Walking a nanobody across the surface of a NifU N-terminal domain

The target is the NifU N-terminal domain-containing protein from Fundidesulfovibrio, a NIF system FeS cluster assembly protein; the chain shown may be one domain of it: MSTRVKDSFAQLIRPVDNFNAEGVHGCTTCKKAITLQLRIVDEKVEEAGGKAEGCFYSRQCLAALISMIKGMSIYDLYPMTNADLRPHLAVVKDDYDCDVFTIGALKLALRDYEKKMAA
The binder is a nanobody of 123 residues, numbered sequentially along the chain shown, and it starts as: QVQLVESGGGLVQAGGSLRLSCAASGSIFRPIIMGWYRQAPGKERELVAAIWSNGVTVYADSVKGRFTISRDNAKNTVYLQMNSLKPEDTAVYYCNFRSPLRGSLRGGSEEYWGKGTPVTVSS

The two are predicted to dock like this:
Amino acid sequence: MSTRVKDSFAQLIRPVDNFNAEGVHGCTTCKKAITLQLRIVDEKVEEAGGKAEGCFYSRQCLAALISMIKGMSIYDLYPMTNADLRPHLAVVKDDYDCDVFTIGALKLALRDYEKKMAA
Amino acid sequence: QVQLVESGGGLVQAGGSLRLSCAASGSIFRPIIMGWYRQAPGKERELVAAIWSNGVTVYADSVKGRFTISRDNAKNTVYLQMNSLKPEDTAVYYCNFRSPLRGSLRGGSEEYWGKGTPVTVSS
């Protein structure tokens, strides 16, 4: 029978107005990419959102990250790994890399922020 | 030391209702996630429903519209209201809590499982 789920993650996974950091990780051509958008103010995450293409596991991972990091200092974000996401996931599938792609999107978003601040 | 205790299972006729409850028998930090899983004979355990501390929910497609998960944070208790039960819902139902370990910002969490409560839906 189906492993499909219905979820309410859409209330968390939304575009961020006036974001100043964006990271996209995963396969955009096969529509399995995770996009994280942040508005960082005074070195803290004021808003977080984005887009998770693909299945439930991608949406779960991004929603978990968004929930964790709102209000955090960016200095707490740099050392985060997929292990930090695991407590926030109801279902983990070992042969699917959604947690890796989600942390990858975060690291790319922080790089994007750094480039914009250096300009 | 911490045990999760399920209650509310049993035998019910198709179309009937049951309400499952699960509470922790010790001190834990407020769970990040509370969930219900089920396992029918010869099948893998599957997610039925989960609820996060911020109120976000997930339901297996097979139970959406019939089952409702809720939580009482003051009591560290999770509930599953099961309506319009079908024989296909027959399984052992397990609750699962994920709580922060020692309140660490960057640490692991503790996962707790109940022993399971059997639910049988007769035709």

NifU-type proteins serve as scaffolds on which iron-sulfur clusters are assembled. Every structure and every outcome described here is a computed prediction; no assay has tested any of them.

The modelled site on the target has three parts: an edge strand (V5, K6, D7) with its neighbours R4 and S8; a greasy patch on nearby helices, built around F9, L12 and F56; and a stretch from D84 to V92 that includes P87, H88, L89 and A90. In the starting model, the binder's CDR2 covers the first two. Binder V56 sits against target F9 and L12, V58 reaches V5, D7, F9 and F56, and the backbones of T57 and Y59 pair with those of S8 and K6. Binder I32 and I33, in CDR1, cover P87 to A90. From CDR3, R98 hydrogen-bonds to the backbone of R86 and L89, while R106 forms a salt bridge with D84. Each round below substitutes one or two binder residues in the running best, which at first is the starting design.

The first round makes V56N in CDR2. Following V56N, the complex with the target is predicted to be far less stable, so the starting design stays the running best. V56 rests on target F9 and L12, both hydrophobic. No trustworthy model of the variant's contacts is available, but a likely reason is that asparagine, being polar, suits that greasy surface poorly.

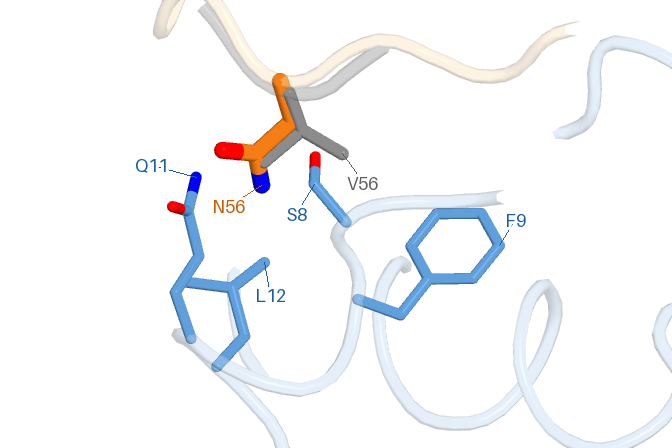
Close-up of V56N laid onto the earlier design's pose, with the old side chain in gray, the new one in orange and target residues S8, F9, Q11 and L12 in blue. Throughout, dashed lines are the polar contacts of just the one model drawn; the text counts only contacts that most of the models share.

The next round pairs I32N in CDR1 with S104G in CDR3. The I32N + S104G variant's predicted binding to the target underperforms the running best, which is kept. I32 covers target P87 and H88, whereas S104 has no steady contact to lose. The new contacts cannot be read with confidence, and the pair alone cannot say which substitution is responsible.

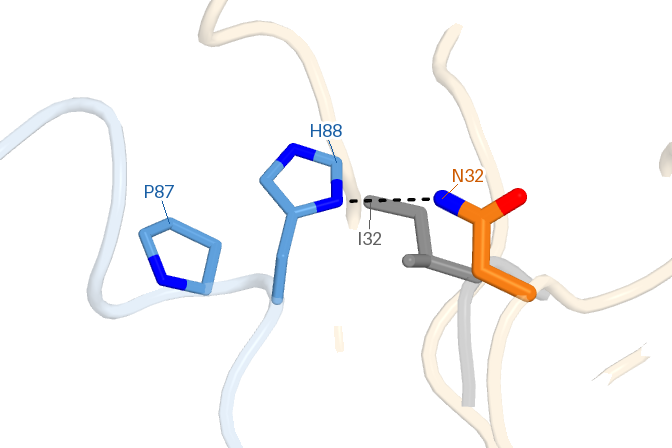
Close-up of I32N beside target residues P87 and H88.

Now I32N is made alone. The predicted outcome for binding is a decline, and the running best does not change. With S104 left as it was, the polar side chain at position 32 is enough to bring a loss. The new pose is uncertain, but asparagine probably gives up hydrophobic contact that isoleucine makes with P87 and H88.

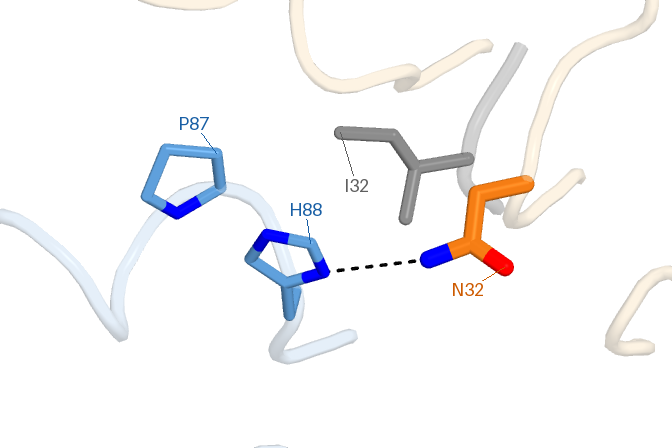
Close-up of I32N, showing target residues P87 and H88.

Attention moves to CDR3 with R106L. Predicted binding after R106L is far worse than that of the running best, so R106 remains. The arginine forms a salt bridge with target D84 and hydrogen-bonds to the backbone of P79. Leucine has no charge and can do neither, which may explain the drop, although the variant's own contacts are not reliably modelled.

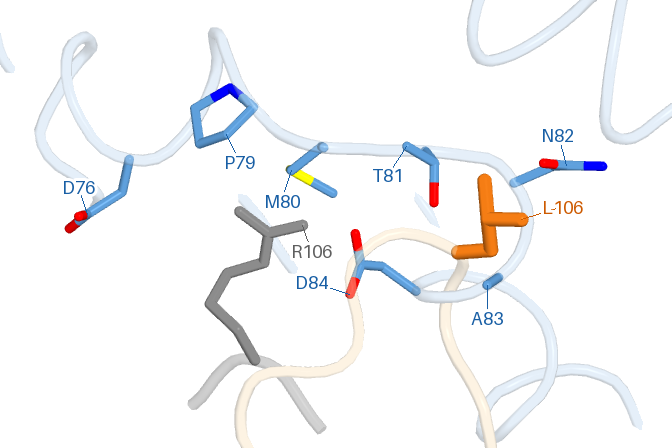
Close-up of R106L laid onto the earlier design's pose, with target residues D76, P79, M80, T81, N82, A83 and D84.

This round combines I32L in CDR1 with Y59P at the end of CDR2. I32L + Y59P, binder against the target: a large predicted regression from the running best, and neither substitution is kept. Y59 pairs backbone to backbone with target K6. Proline lacks the backbone N-H that other residues have, so it may disturb this pairing, but the modelled contacts are unclear and the share due to I32L is unknown.

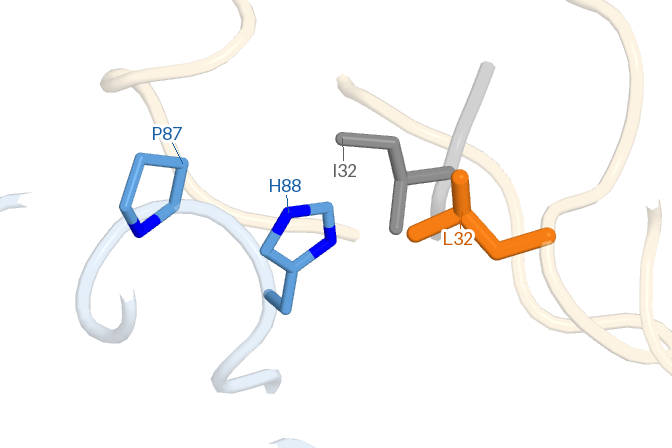
Close-up of I32L near target residues P87 and H88.

Position 59 is then changed by itself, with Y59G. Following Y59G, the complex is predicted to be less stable, and Y59 stays. Glycine could in principle still pair with K6 through its backbone, but it has no side chain and is very flexible. That flexibility may make an extended segment harder to hold, though no dependable pose exists to check this.

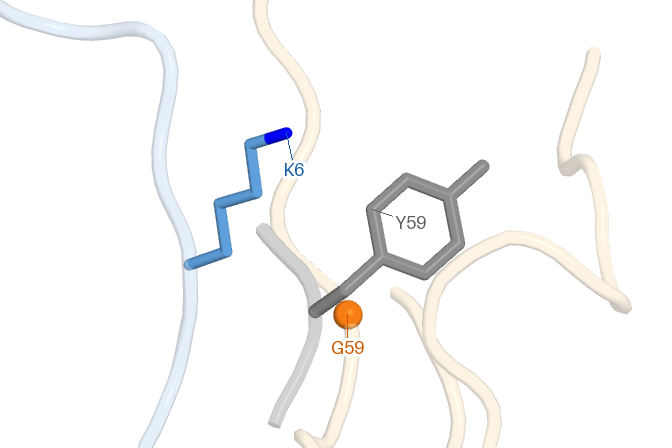
Close-up of Y59G, with target residue K6.

Here I33V in CDR1 is joined with Y59V in CDR2. The I33V + Y59V variant's predicted binding outperforms the running best, and both substitutions are carried forward. V59 keeps the backbone pairing with K6. The smaller V33 touches the target only lightly, at P87 and A90, where I33 had covered H88, L89 and A90. Elsewhere, D61 gains contact with V5, and R98 with P87. The gain belongs to the pair; nothing here separates the two.

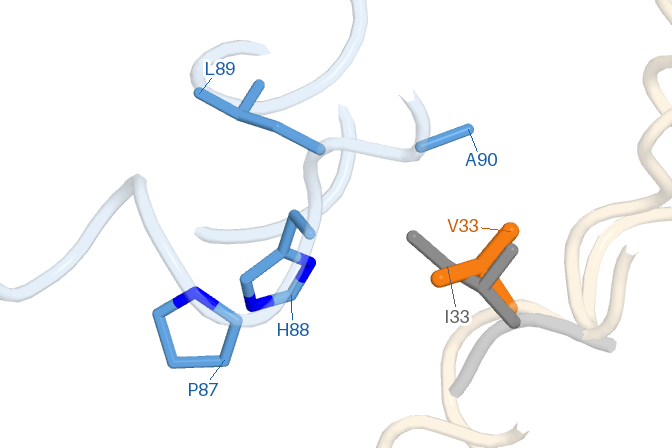
Close-up of I33V, with target residues P87, H88, L89 and A90.

In the middle of CDR2 comes T57W. A further improvement is predicted for binding, and W57 joins the running best. The backbone hydrogen bonds to target S8 survive, and the side chain now lies against K6, D7 and S8, which T57 did not cover. V58 loses its contact with F9. The large aromatic surface of tryptophan probably more than repays that loss.

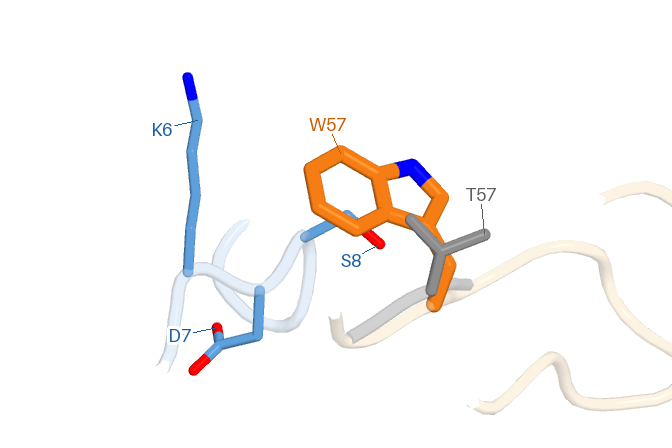
Close-up of T57W, with target residues K6, D7 and S8.

Next door, V58E puts an acid into CDR2. Predicted binding after V58E is far worse than that of the running best, and V58 is retained. The valine sits among target V5, D7 and F56. Glutamate would bring a negative charge close to hydrophobic residues and to the like-charged D7, a plausible reason for the loss even without a reliable view of the new contacts.

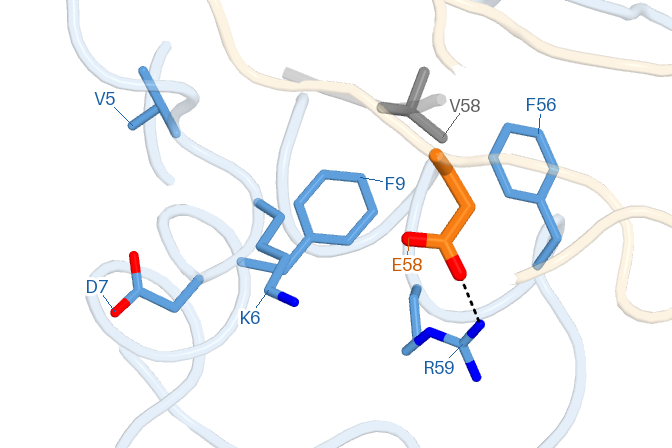
Close-up of V58E, with target residues V5, K6, D7, F9, F56 and R59.

In CDR3, L105V trims one hydrophobic side chain to a smaller one. L105V, binder against the target: no real change predicted from the running best, which stays as it was. L105 only grazes target M68 and H88, and V105 has no steady contact at all. R106 beside it regains a hydrogen bond to the backbone of P79. With so little contact at stake, a neutral result is unsurprising.

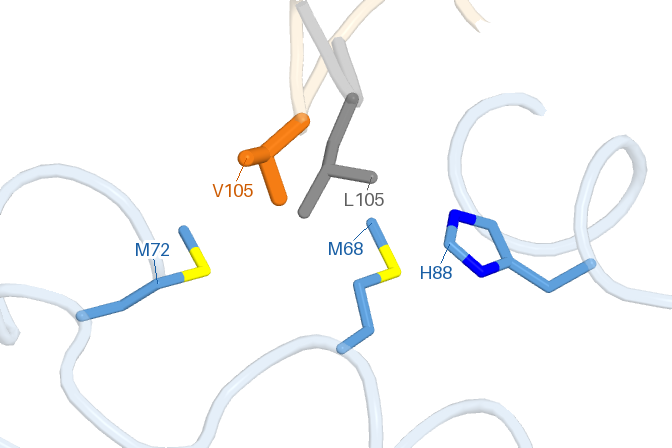
Close-up of L105V, with target residues M68, M72 and H88.

Position 106 returns with R106Y. Following R106Y, the complex is predicted to be about equally stable, and the arginine is kept. In the running best, R106 makes only light contact with D76, P79, M80 and D84, without the salt bridge of the starting model. Y106 lies against P79 and M80 and hydrogen-bonds to the backbone of D76. Tyrosine is both aromatic and polar, so it may replace what little the arginine was giving.

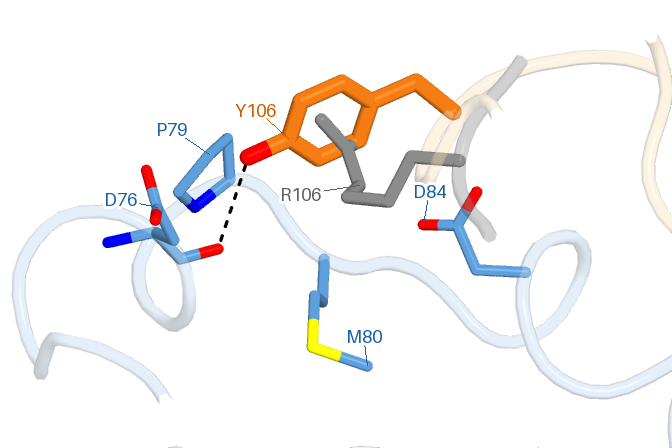
Close-up of R106Y, with target residues D76, P79, M80 and D84.

V33L in CDR1 and R98M in CDR3 are made together. The V33L + R98M variant's predicted binding falls far below the running best, and neither is kept. V33 touches P87, L89 and A90 lightly; R98 lies on P87 and hydrogen-bonds to the backbone of L89. Methionine cannot make that hydrogen bond, which may contribute, but the pose is unreliable and the two effects cannot be separated.

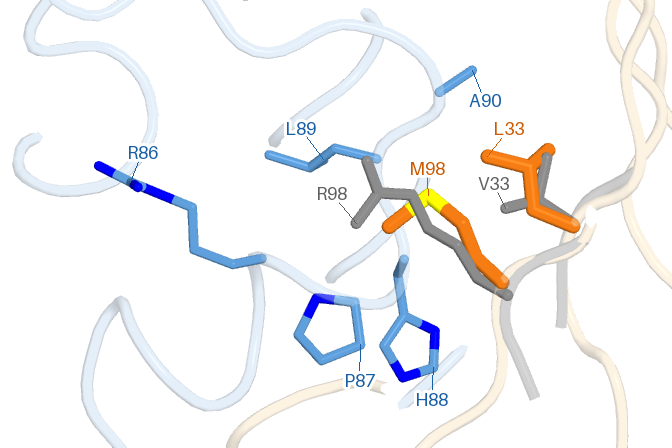
Close-up of V33L and R98M laid onto the earlier design's pose, with target residues R86, P87, H88, L89 and A90.

Back in CDR2, V56L lengthens a hydrophobic side chain. An improvement is predicted for binding, and L56 enters the running best. L56 keeps the contacts with F9 and L12 and adds Q11, while N54 loses its hydrogen bond to S67. The larger hydrophobic side chain probably covers the patch better, at a price that seems affordable.

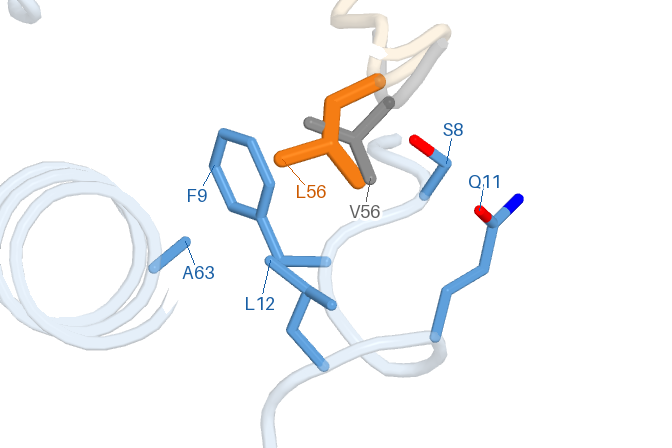
Close-up of V56L, with target residues S8, F9, Q11, L12 and A63.

L56W goes further in size and is paired with S109Q in CDR3. Predicted binding after L56W + S109Q is far worse than that of the running best, so both are dropped. W56 reaches F9, L12, A63 and S67 but leaves Q11; Q109 touches R86 as well as P87; and R106 meets D84. R98 loses its hydrogen bond to the backbone of R86. Contacts are mostly gained, so they do not explain the size of the drop, nor which substitution causes it.

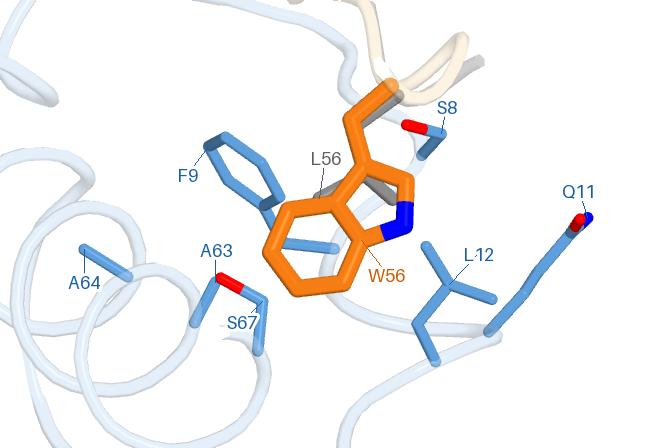
Close-up of L56W, with target residues S8, F9, Q11, L12, A63, A64 and S67.

The next pair is L56V + V58I, both in CDR2. L56V + V58I, binder against the target: a predicted regression from the running best, which is unchanged. V56 loses Q11. I58 gives up V5 and gains F9, and N54 recovers its hydrogen bond to S67. The smaller side chain at 56 may account for part of the loss, but the effect of V58I is not isolated.

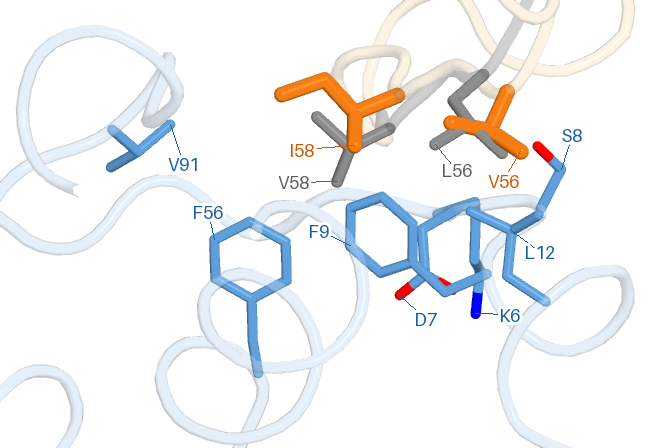
Close-up of L56V and V58I, with target residues K6, D7, S8, F9, L12, F56 and V91.

At position 57, W57H swaps one aromatic ring for a smaller, more polar one. Following W57H, the complex is predicted to be less stable, and W57 stays. H57 keeps the backbone hydrogen bonds to S8 and adds another hydrogen bond to that residue, but it no longer covers K6 and D7. N54 again bonds to S67. The lost contact area probably outweighs these polar gains.

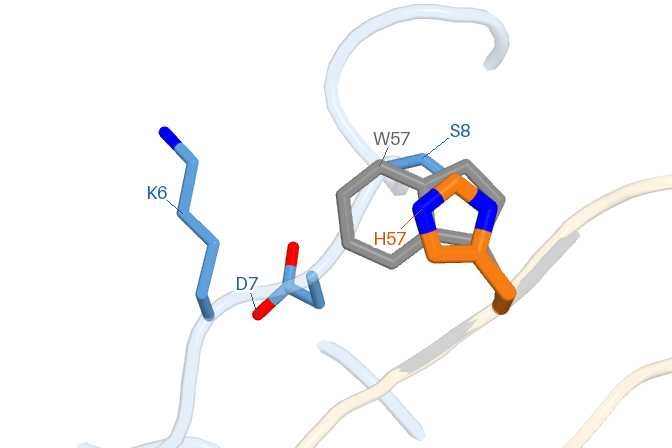
Close-up of W57H, with target residues K6, D7 and S8.

W57T puts the original threonine back, now in the improved background. The W57T variant's predicted binding underperforms the running best, so W57 remains. The backbone hydrogen bonds to S8 persist and N54 regains S67, but the side-chain contacts with K6, D7 and S8 disappear. This fits the earlier gain from T57W, and suggests that the tryptophan's bulk matters beyond the backbone pairing.

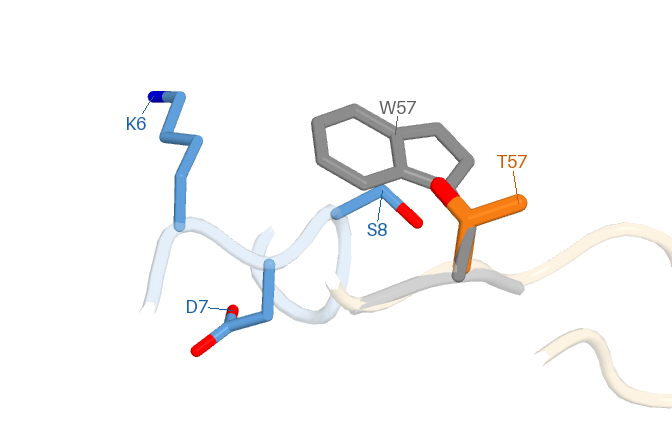
Close-up of W57T, with target residues K6, D7 and S8.

The overall best design therefore carries I33V, V56L, T57W and Y59V, and is predicted to bind far better than the start: QVQLVESGGGLVQAGGSLRLSCAASGSIFRPIVMGWYRQAPGKERELVAAIWSNGLWVVADSVKGRFTISRDNAKNTVYLQMNSLKPEDTAVYYCNFRSPLRGSLRGGSEEYWGKGTPVTVSS

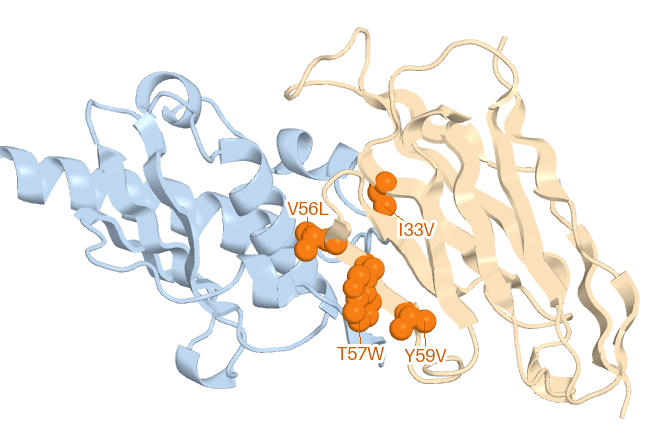
The whole final complex, with the target in pale blue, the binder in pale orange and the side chains that differ from the start as orange spheres.

What does this target want from a binder? The predictions favor a CDR2 that lies along the target's edge strand and covers the greasy patch beside it. Position 56 calls for a mid-sized hydrophobic side chain: leucine beats valine, and asparagine does badly. Tryptophan there also does badly, though only tested alongside S109Q. Position 57 favors a broad aromatic over K6, D7 and S8, with tryptophan ahead of both histidine and threonine. Position 58 wants a hydrophobic residue such as valine and should not carry an acid; isoleucine remains unsettled. Position 59 needs a residue that keeps the backbone pairing with K6. Valine does so in the winning pair, glycine is worse, and proline is suspect.

In CDR1, position 32 favors a hydrophobic residue facing P87 and H88, and asparagine is best avoided. Valine at 33 is part of the best design, but its own contribution is unproven. In CDR3, R98 is worth keeping for its hydrogen bonds to the backbone of R86 and L89, though its replacement was never tested alone. Position 106 tolerates arginine or tyrosine in the improved background, while leucine was costly in the original one. Finally, an extra hydrogen bond is not a gain in itself: the one from N54 to S67 returns in three variants that are all predicted to be worse.